# Interface replacements in a minibinder against Longitudinals lacking protein-like

The starting design was an 84-residue minibinder lying along a strand of Drosophila melanogaster Longitudinals lacking protein-like. All structures and binding outcomes here were computed, not measured.

Target sequence: MMSSDQQFFLKWNDFQTNMVTSFRHLRDEKSFTDVTLACEGQTCKAHKMVLSACSPYFKALLEENPSKHPIIILKDVSYIHLQAILEFMYAGEVNVSQEQLPAFLKTADRLKVKGLAETPSSIKREG

Starting design: SPMIKRIIIRYNKEKKQYEIYFFDENGNEVDYEKANRELSDDPDDDGVIYFSLDDDGILVIIEDYLDKVIDFFKKNGYEVELIQ

The binder's third strand paired backbones with the target, Phe51 with target Ile71 and Leu53 with target His69, while Ile49 covered target Leu61, Asn65, Pro70 and Ile72. Its first helix rested against target Ala38, Glu40, Gly41, Thr43 and Ile71. Binder Asp46 and Asp55 formed salt bridges with target Arg110 and Lys68, respectively.

Each step modified the template, the best design so far. Replacements were carried forward only where stated.

## Step 1: position 62

With asparagine in place of Ile62, predicted binding fell far below the template's. This loop residue had only grazed target Ser67, yet no reliable pose remained. Isoleucine may have supported the binder's own fold.

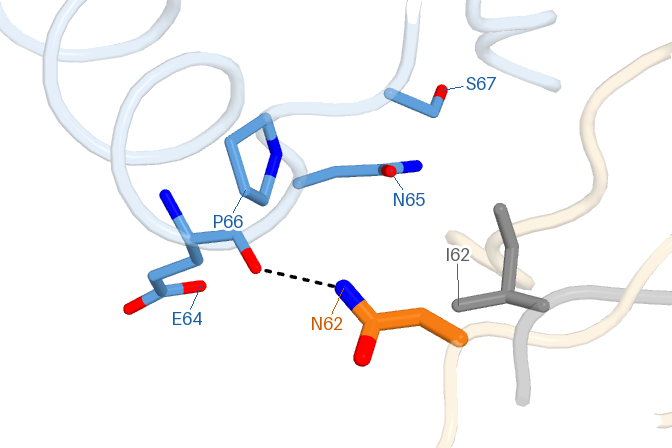
Asparagine (orange) in place of Ile62 (gray), with target Glu64, Asn65, Pro66 and Ser67 (blue). Only one of the repeated predictions is pictured each time, with dashes for its possible hydrogen bonds; only those that persist from model to model count as bonds in the text.

## Step 2: positions 36 and 37

With arginine in place of Asn36 and methionine in place of Arg37, modelled binding was roughly preserved. In the first helix, position 36 lost target Ala38 and Gly41, while position 37 traded target Glu40 for the nonpolar Ala38, Ile71 and Ile73. Gains and losses plausibly cancelled.

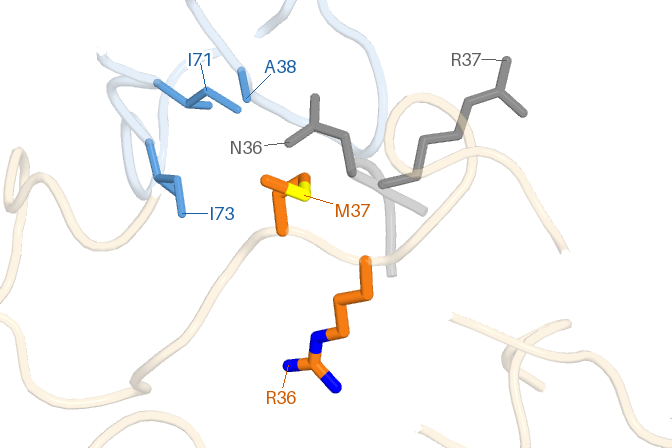
Arginine and methionine in place of Asn36 and Arg37, old binder overlaid, with target Ala38, Ile71 and Ile73.

## Step 3: positions 40, 46 and 52

The prediction for glycine in place of Ser40, proline in place of Asp46 and proline in place of Ser52: far worse binding. No dependable pose emerged. The serines had made only light contact, but losing Asp46's salt bridge to target Arg110, loosening the helix or distorting the strand could each have contributed.

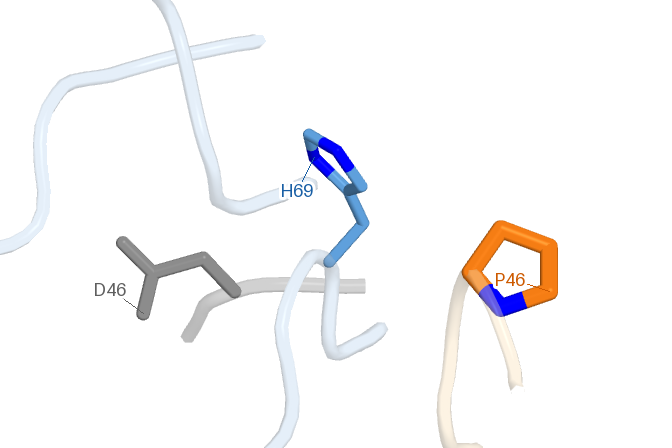
Proline in place of Asp46, old binder overlaid, with target His69.

## Step 4: positions 40 and 49

Glutamate in place of Ser40 and leucine in place of Ile49 were expected to leave binding far weaker. Placement became uncertain. Glutamate may have crowded the helix face near target Lys75, or leucine may have fitted the target's Leu61 patch poorly.

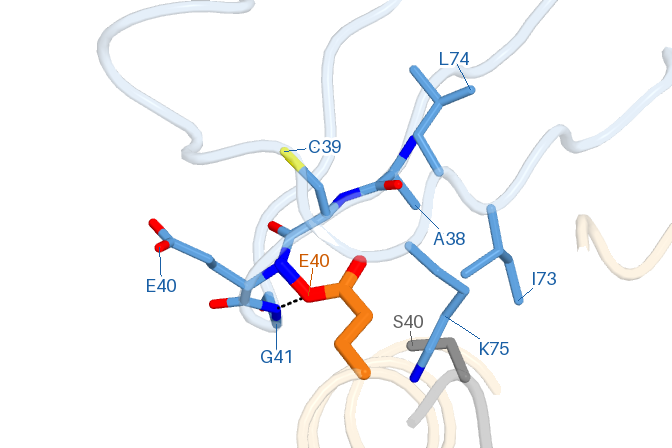
Glutamate in place of Ser40, with target Ala38 to Gly41 and Ile73 to Lys75.

## Step 5: positions 2, 52 and 62

The variant with arginine in place of Pro2, glutamate in place of Ser52 and proline in place of Ile62 greatly underperformed the template in predicted binding. Pro2 had lacked stable target contacts and the others had only brushed the region around target Ser67, so contacts did not explain the unresolved pose.

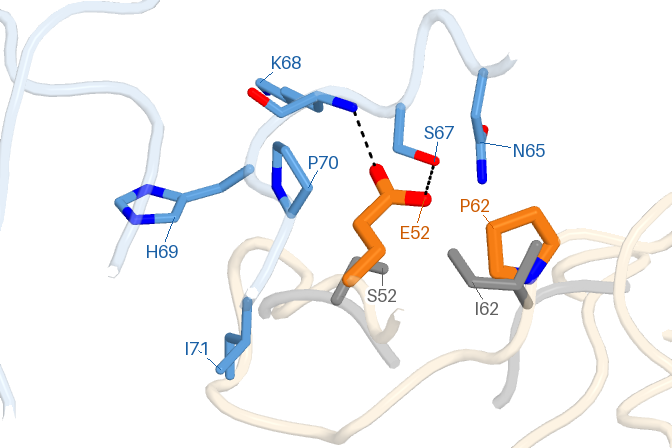
Glutamate and proline in place of Ser52 and Ile62, with target Asn65 and Ser67 to Ile71.

## Step 6: position 42

With leucine in place of Asp42, computed binding was severely impaired, and the pose became unreliable. This loop residue had hydrogen-bonded to target Lys75 through its backbone, which leucine shares, so the cause was unclear.

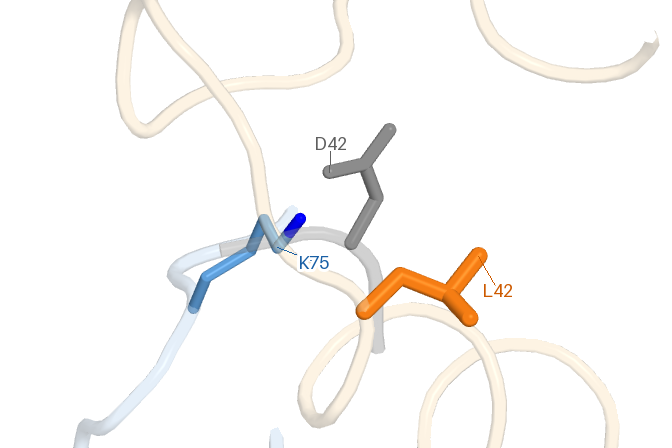
Leucine in place of Asp42, with target Lys75.

## Step 7: positions 44 and 47

For serine in place of Asp44 and proline in place of Gly47, the prediction was better binding. Pro47 packed against target Leu61 and Ile72, where glycine had offered little surface, and Ser44 newly skimmed target Lys75. Proline may also have stiffened the loop, though neither replacement was isolated. Both entered the template.

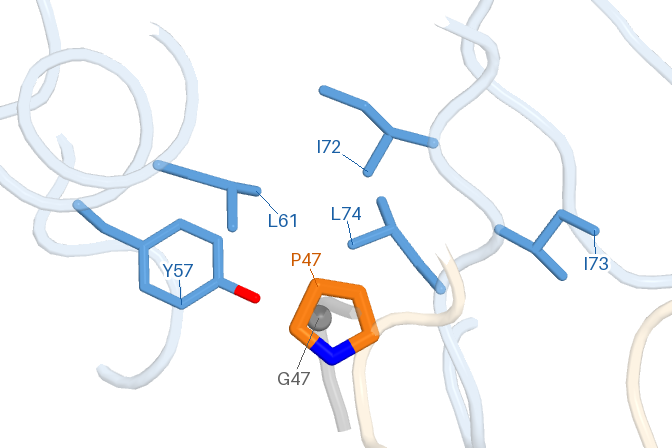
Proline in place of Gly47, with target Tyr57, Leu61 and Ile72.

## Step 8: positions 36, 51 and 64

Isoleucine in place of Asn36, leucine in place of Phe51 and lysine in place of Asp64 were predicted to leave binding far tighter. Position 36 moved from target Gly41 and Gln42 onto Ile71, a hydrophobic match. Leu51 kept the strand pairing with target Ile71. In the second helix, Lys64 hydrogen-bonded to target Asn65 and the backbone of target Glu64, where aspartate had made no lasting contact. Credit could not be divided, and all three entered the template.

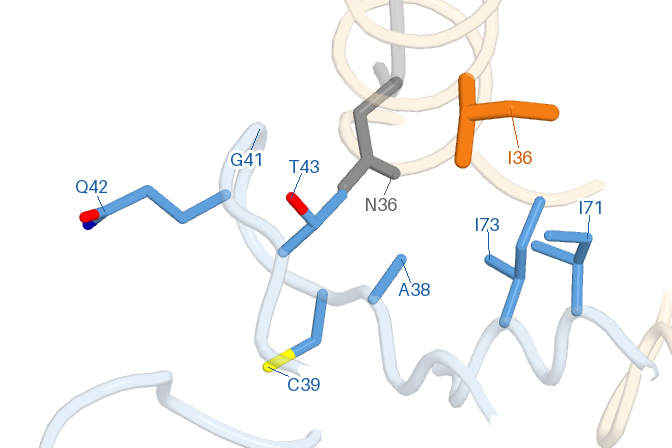
Isoleucine in place of Asn36, with target Gly41, Gln42, Ile71 and Ile73.

## Step 9: positions 48, 50 and 62

With isoleucine in place of Val48, glutamate in place of Tyr50 and threonine in place of Ile62, modelled binding trailed the template's badly. Ile48 retained the pairing with target Ile73, Glu50 remained peripheral, and Thr62 lost target Ser67. Binder Ile49 left target Leu61 and Pro70, suggesting poorer hydrophobic burial.

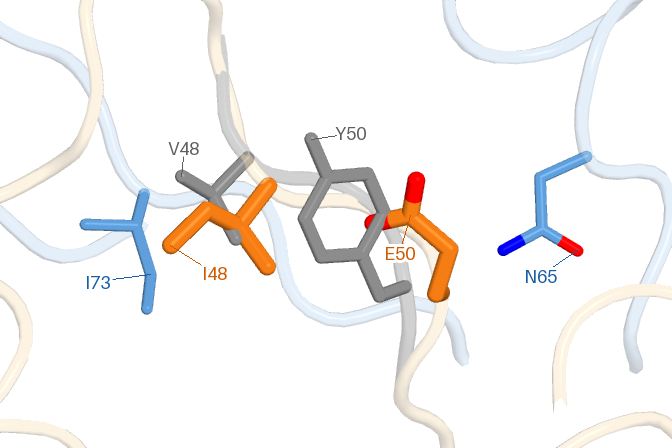
Isoleucine and glutamate in place of Val48 and Tyr50, with target Asn65 and Ile73.

## Step 10: positions 40, 43 and 52

With glycine in place of Ser40, isoleucine in place of Pro43 and tyrosine in place of Ser52, predicted binding was heavily impaired. No trustworthy pose remained. In the template, Ser40 had nestled against target Ala38 to Gly41, Pro43 had covered target Ile73 and Lys75, and Ser52 had hydrogen-bonded to target Ser67 and His69. Small polar serines may have suited these close approaches.

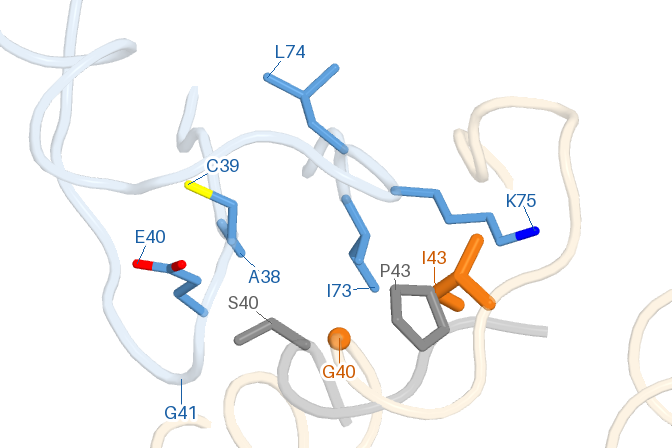
Glycine and isoleucine in place of Ser40 and Pro43, with target Ala38, Cys39, Ile73 and Lys75.

## Step 11: positions 43, 50 and 51

The computed verdict on leucine in place of Pro43, tryptophan in place of Tyr50 and tryptophan in place of Leu51: about the same binding. Leu43 still touched target Ile73, Trp50 stayed marginal, and Trp51 kept the pairing with target Ile71. The strand apparently accommodated the bulk without benefiting.

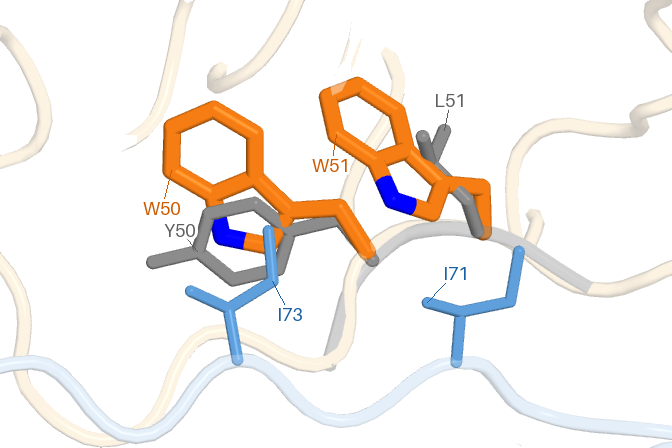
Tryptophans in place of Tyr50 and Leu51, with target Ile71 and Ile73.

## Step 12: positions 47 and 48

Glutamates in place of Pro47 and Val48 were expected to leave binding about as tight. Position 47 released target Leu61. Position 48 gave up pairing with target Ile73 but reached target Leu61 and Ile72 and hydrogen-bonded to target Tyr57, perhaps compensating.

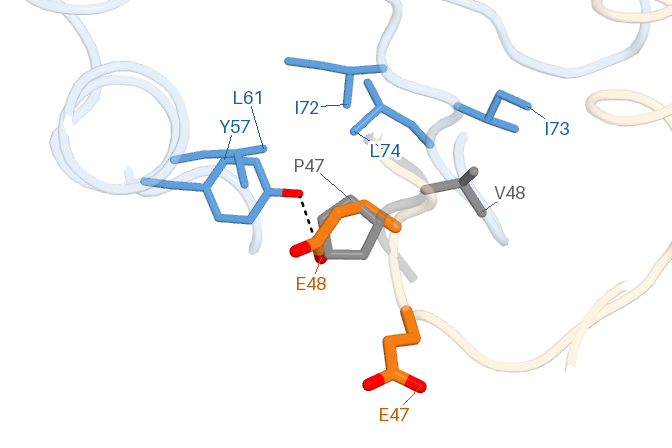
Glutamates in place of Pro47 and Val48, with target Tyr57, Leu61, Ile72 and Ile73.

## Step 13: positions 48 and 53

The variant with serine in place of Val48 and alanine in place of Leu53 fell well short of the template in predicted binding. The binder shifted, and position 48 exchanged target Ile73 for Leu74, Lys75 and Arg110. Ala53 kept the backbone bond to target His69 but lost leucine's packing, which may have anchored the strand's end.

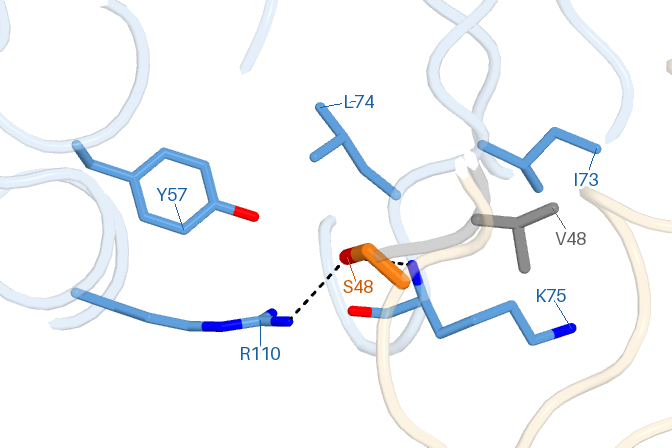
Serine in place of Val48, with target Ile73, Leu74, Lys75 and Arg110.

## Step 14: position 48

With glutamate in place of Val48 alone, modelled binding was essentially preserved. Pairing with target Ile73 gave way to a hydrogen bond with target Tyr57 and packing against target Tyr57, Ile72 and Leu74. Glutamate's nonpolar stem and polar tip seemed an even trade for valine.

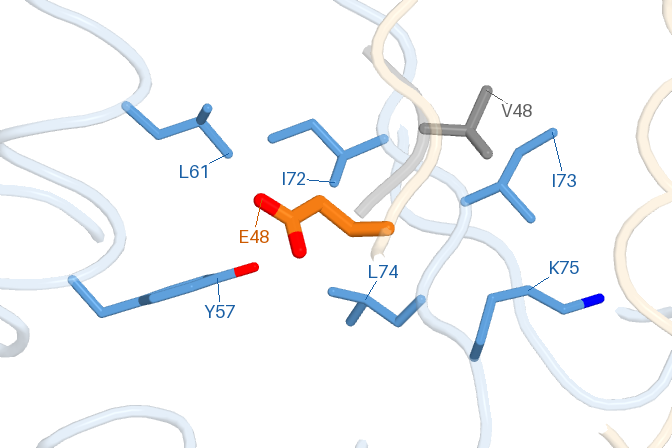
Glutamate in place of Val48, with target Tyr57, Ile72, Ile73 and Leu74.

## Step 15: positions 47, 51 and 52

For phenylalanine in place of Pro47, tryptophan in place of Leu51 and asparagine in place of Ser52, the prediction was much worse binding. The strand slid: Phe47 paired with target Ile73, and Trp51 with target His69 instead of Ile71. Asn52 lost serine's hydrogen bonds. Since step 11 tolerated Trp51, the other replacements were likelier causes.

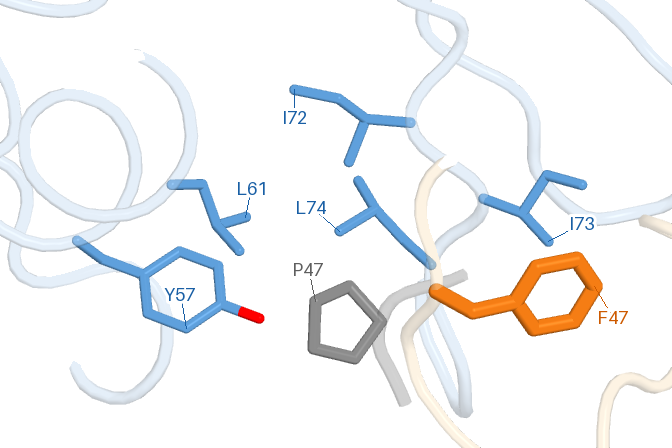
Phenylalanine in place of Pro47, with target Tyr57, Leu61 and Ile73.

## Step 16: positions 41 and 53

Tyrosine in place of Asp41 and asparagine in place of Leu53 were predicted to leave binding far looser, without a credible pose. Asp41 had hydrogen-bonded from the helix to target Gly41, and Leu53 had lain against target His69. As in step 13, losing leucine's nonpolar bulk was a possible cause.

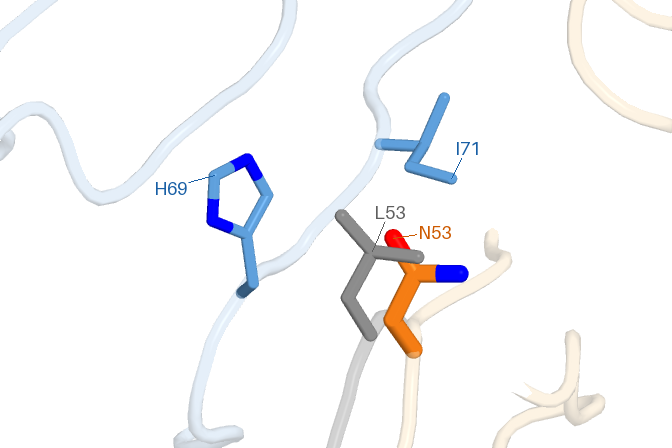
Asparagine in place of Leu53, with target His69 and Ile71.

## Step 17: position 42

The variant with valine in place of Asp42 outperformed the template in predicted binding and was kept. Asp42 had no stable target contact in this template, whereas Val42's backbone hydrogen-bonded to target Lys75. Binder Tyr32 and Ile36 also gained packing against target Ile71 and Ile73, respectively. Valine's branching near the backbone may have reshaped the loop in a way leucine did not in step 6, although the templates differed.

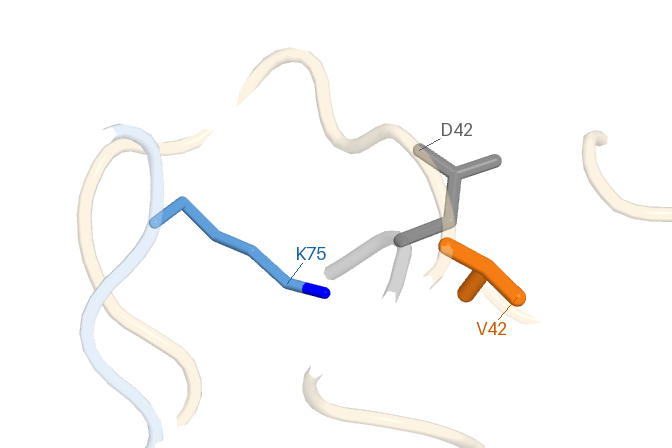
Valine in place of Asp42, with target Lys75.

## What the predictions favored

The best design carried Ile36, Val42, Ser44, Pro47, Leu51 and Lys64, and its predicted binding far exceeded the start's.

Final design: SPMIKRIIIRYNKEKKQYEIYFFDENGNEVDYEKAIRELSDVPSDDPVIYLSLDDDGILVIIEKYLDKVIDFFKKNGYEVELIQ

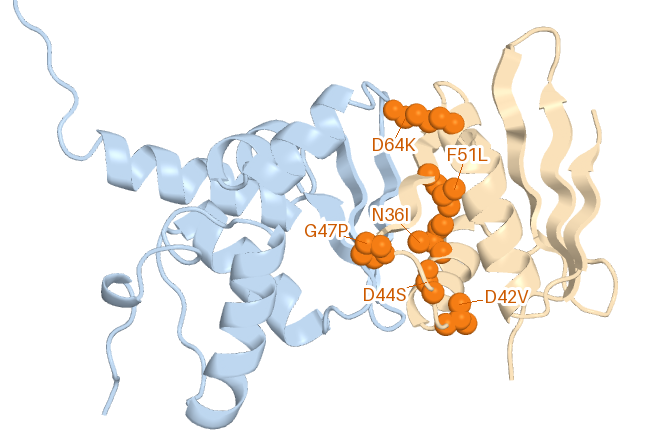
The final complex, with the target pale blue, the binder pale orange and side chains differing from the start as orange spheres.

The predictions favored a strand paired along the target's edge, finally joining binder Ile49, Leu51 and Leu53 to target Ile73, Ile71 and His69. Hydrophobic binder Tyr32 and Ile36 covered the target isoleucines, and aromatic Tyr50 took over the target's Leu61 patch from Ile49. Complementary charges flanked the strand: binder Asp55 met target Lys68, and binder Lys64 met target Glu64.

They also favored small serines at binder positions 40 and 52, aliphatic residues at 53 and 62, and a loop containing Val42 and Pro47 that offered its backbone to target Lys75. Glutamate at 48 and tryptophans at 50 and 51 could be tolerated without gain. The changes to avoid were replacements of binder Ser40, Ser52, Leu53 or Ile62, which always accompanied far weaker predicted binding, although among these only position 62 was tested alone.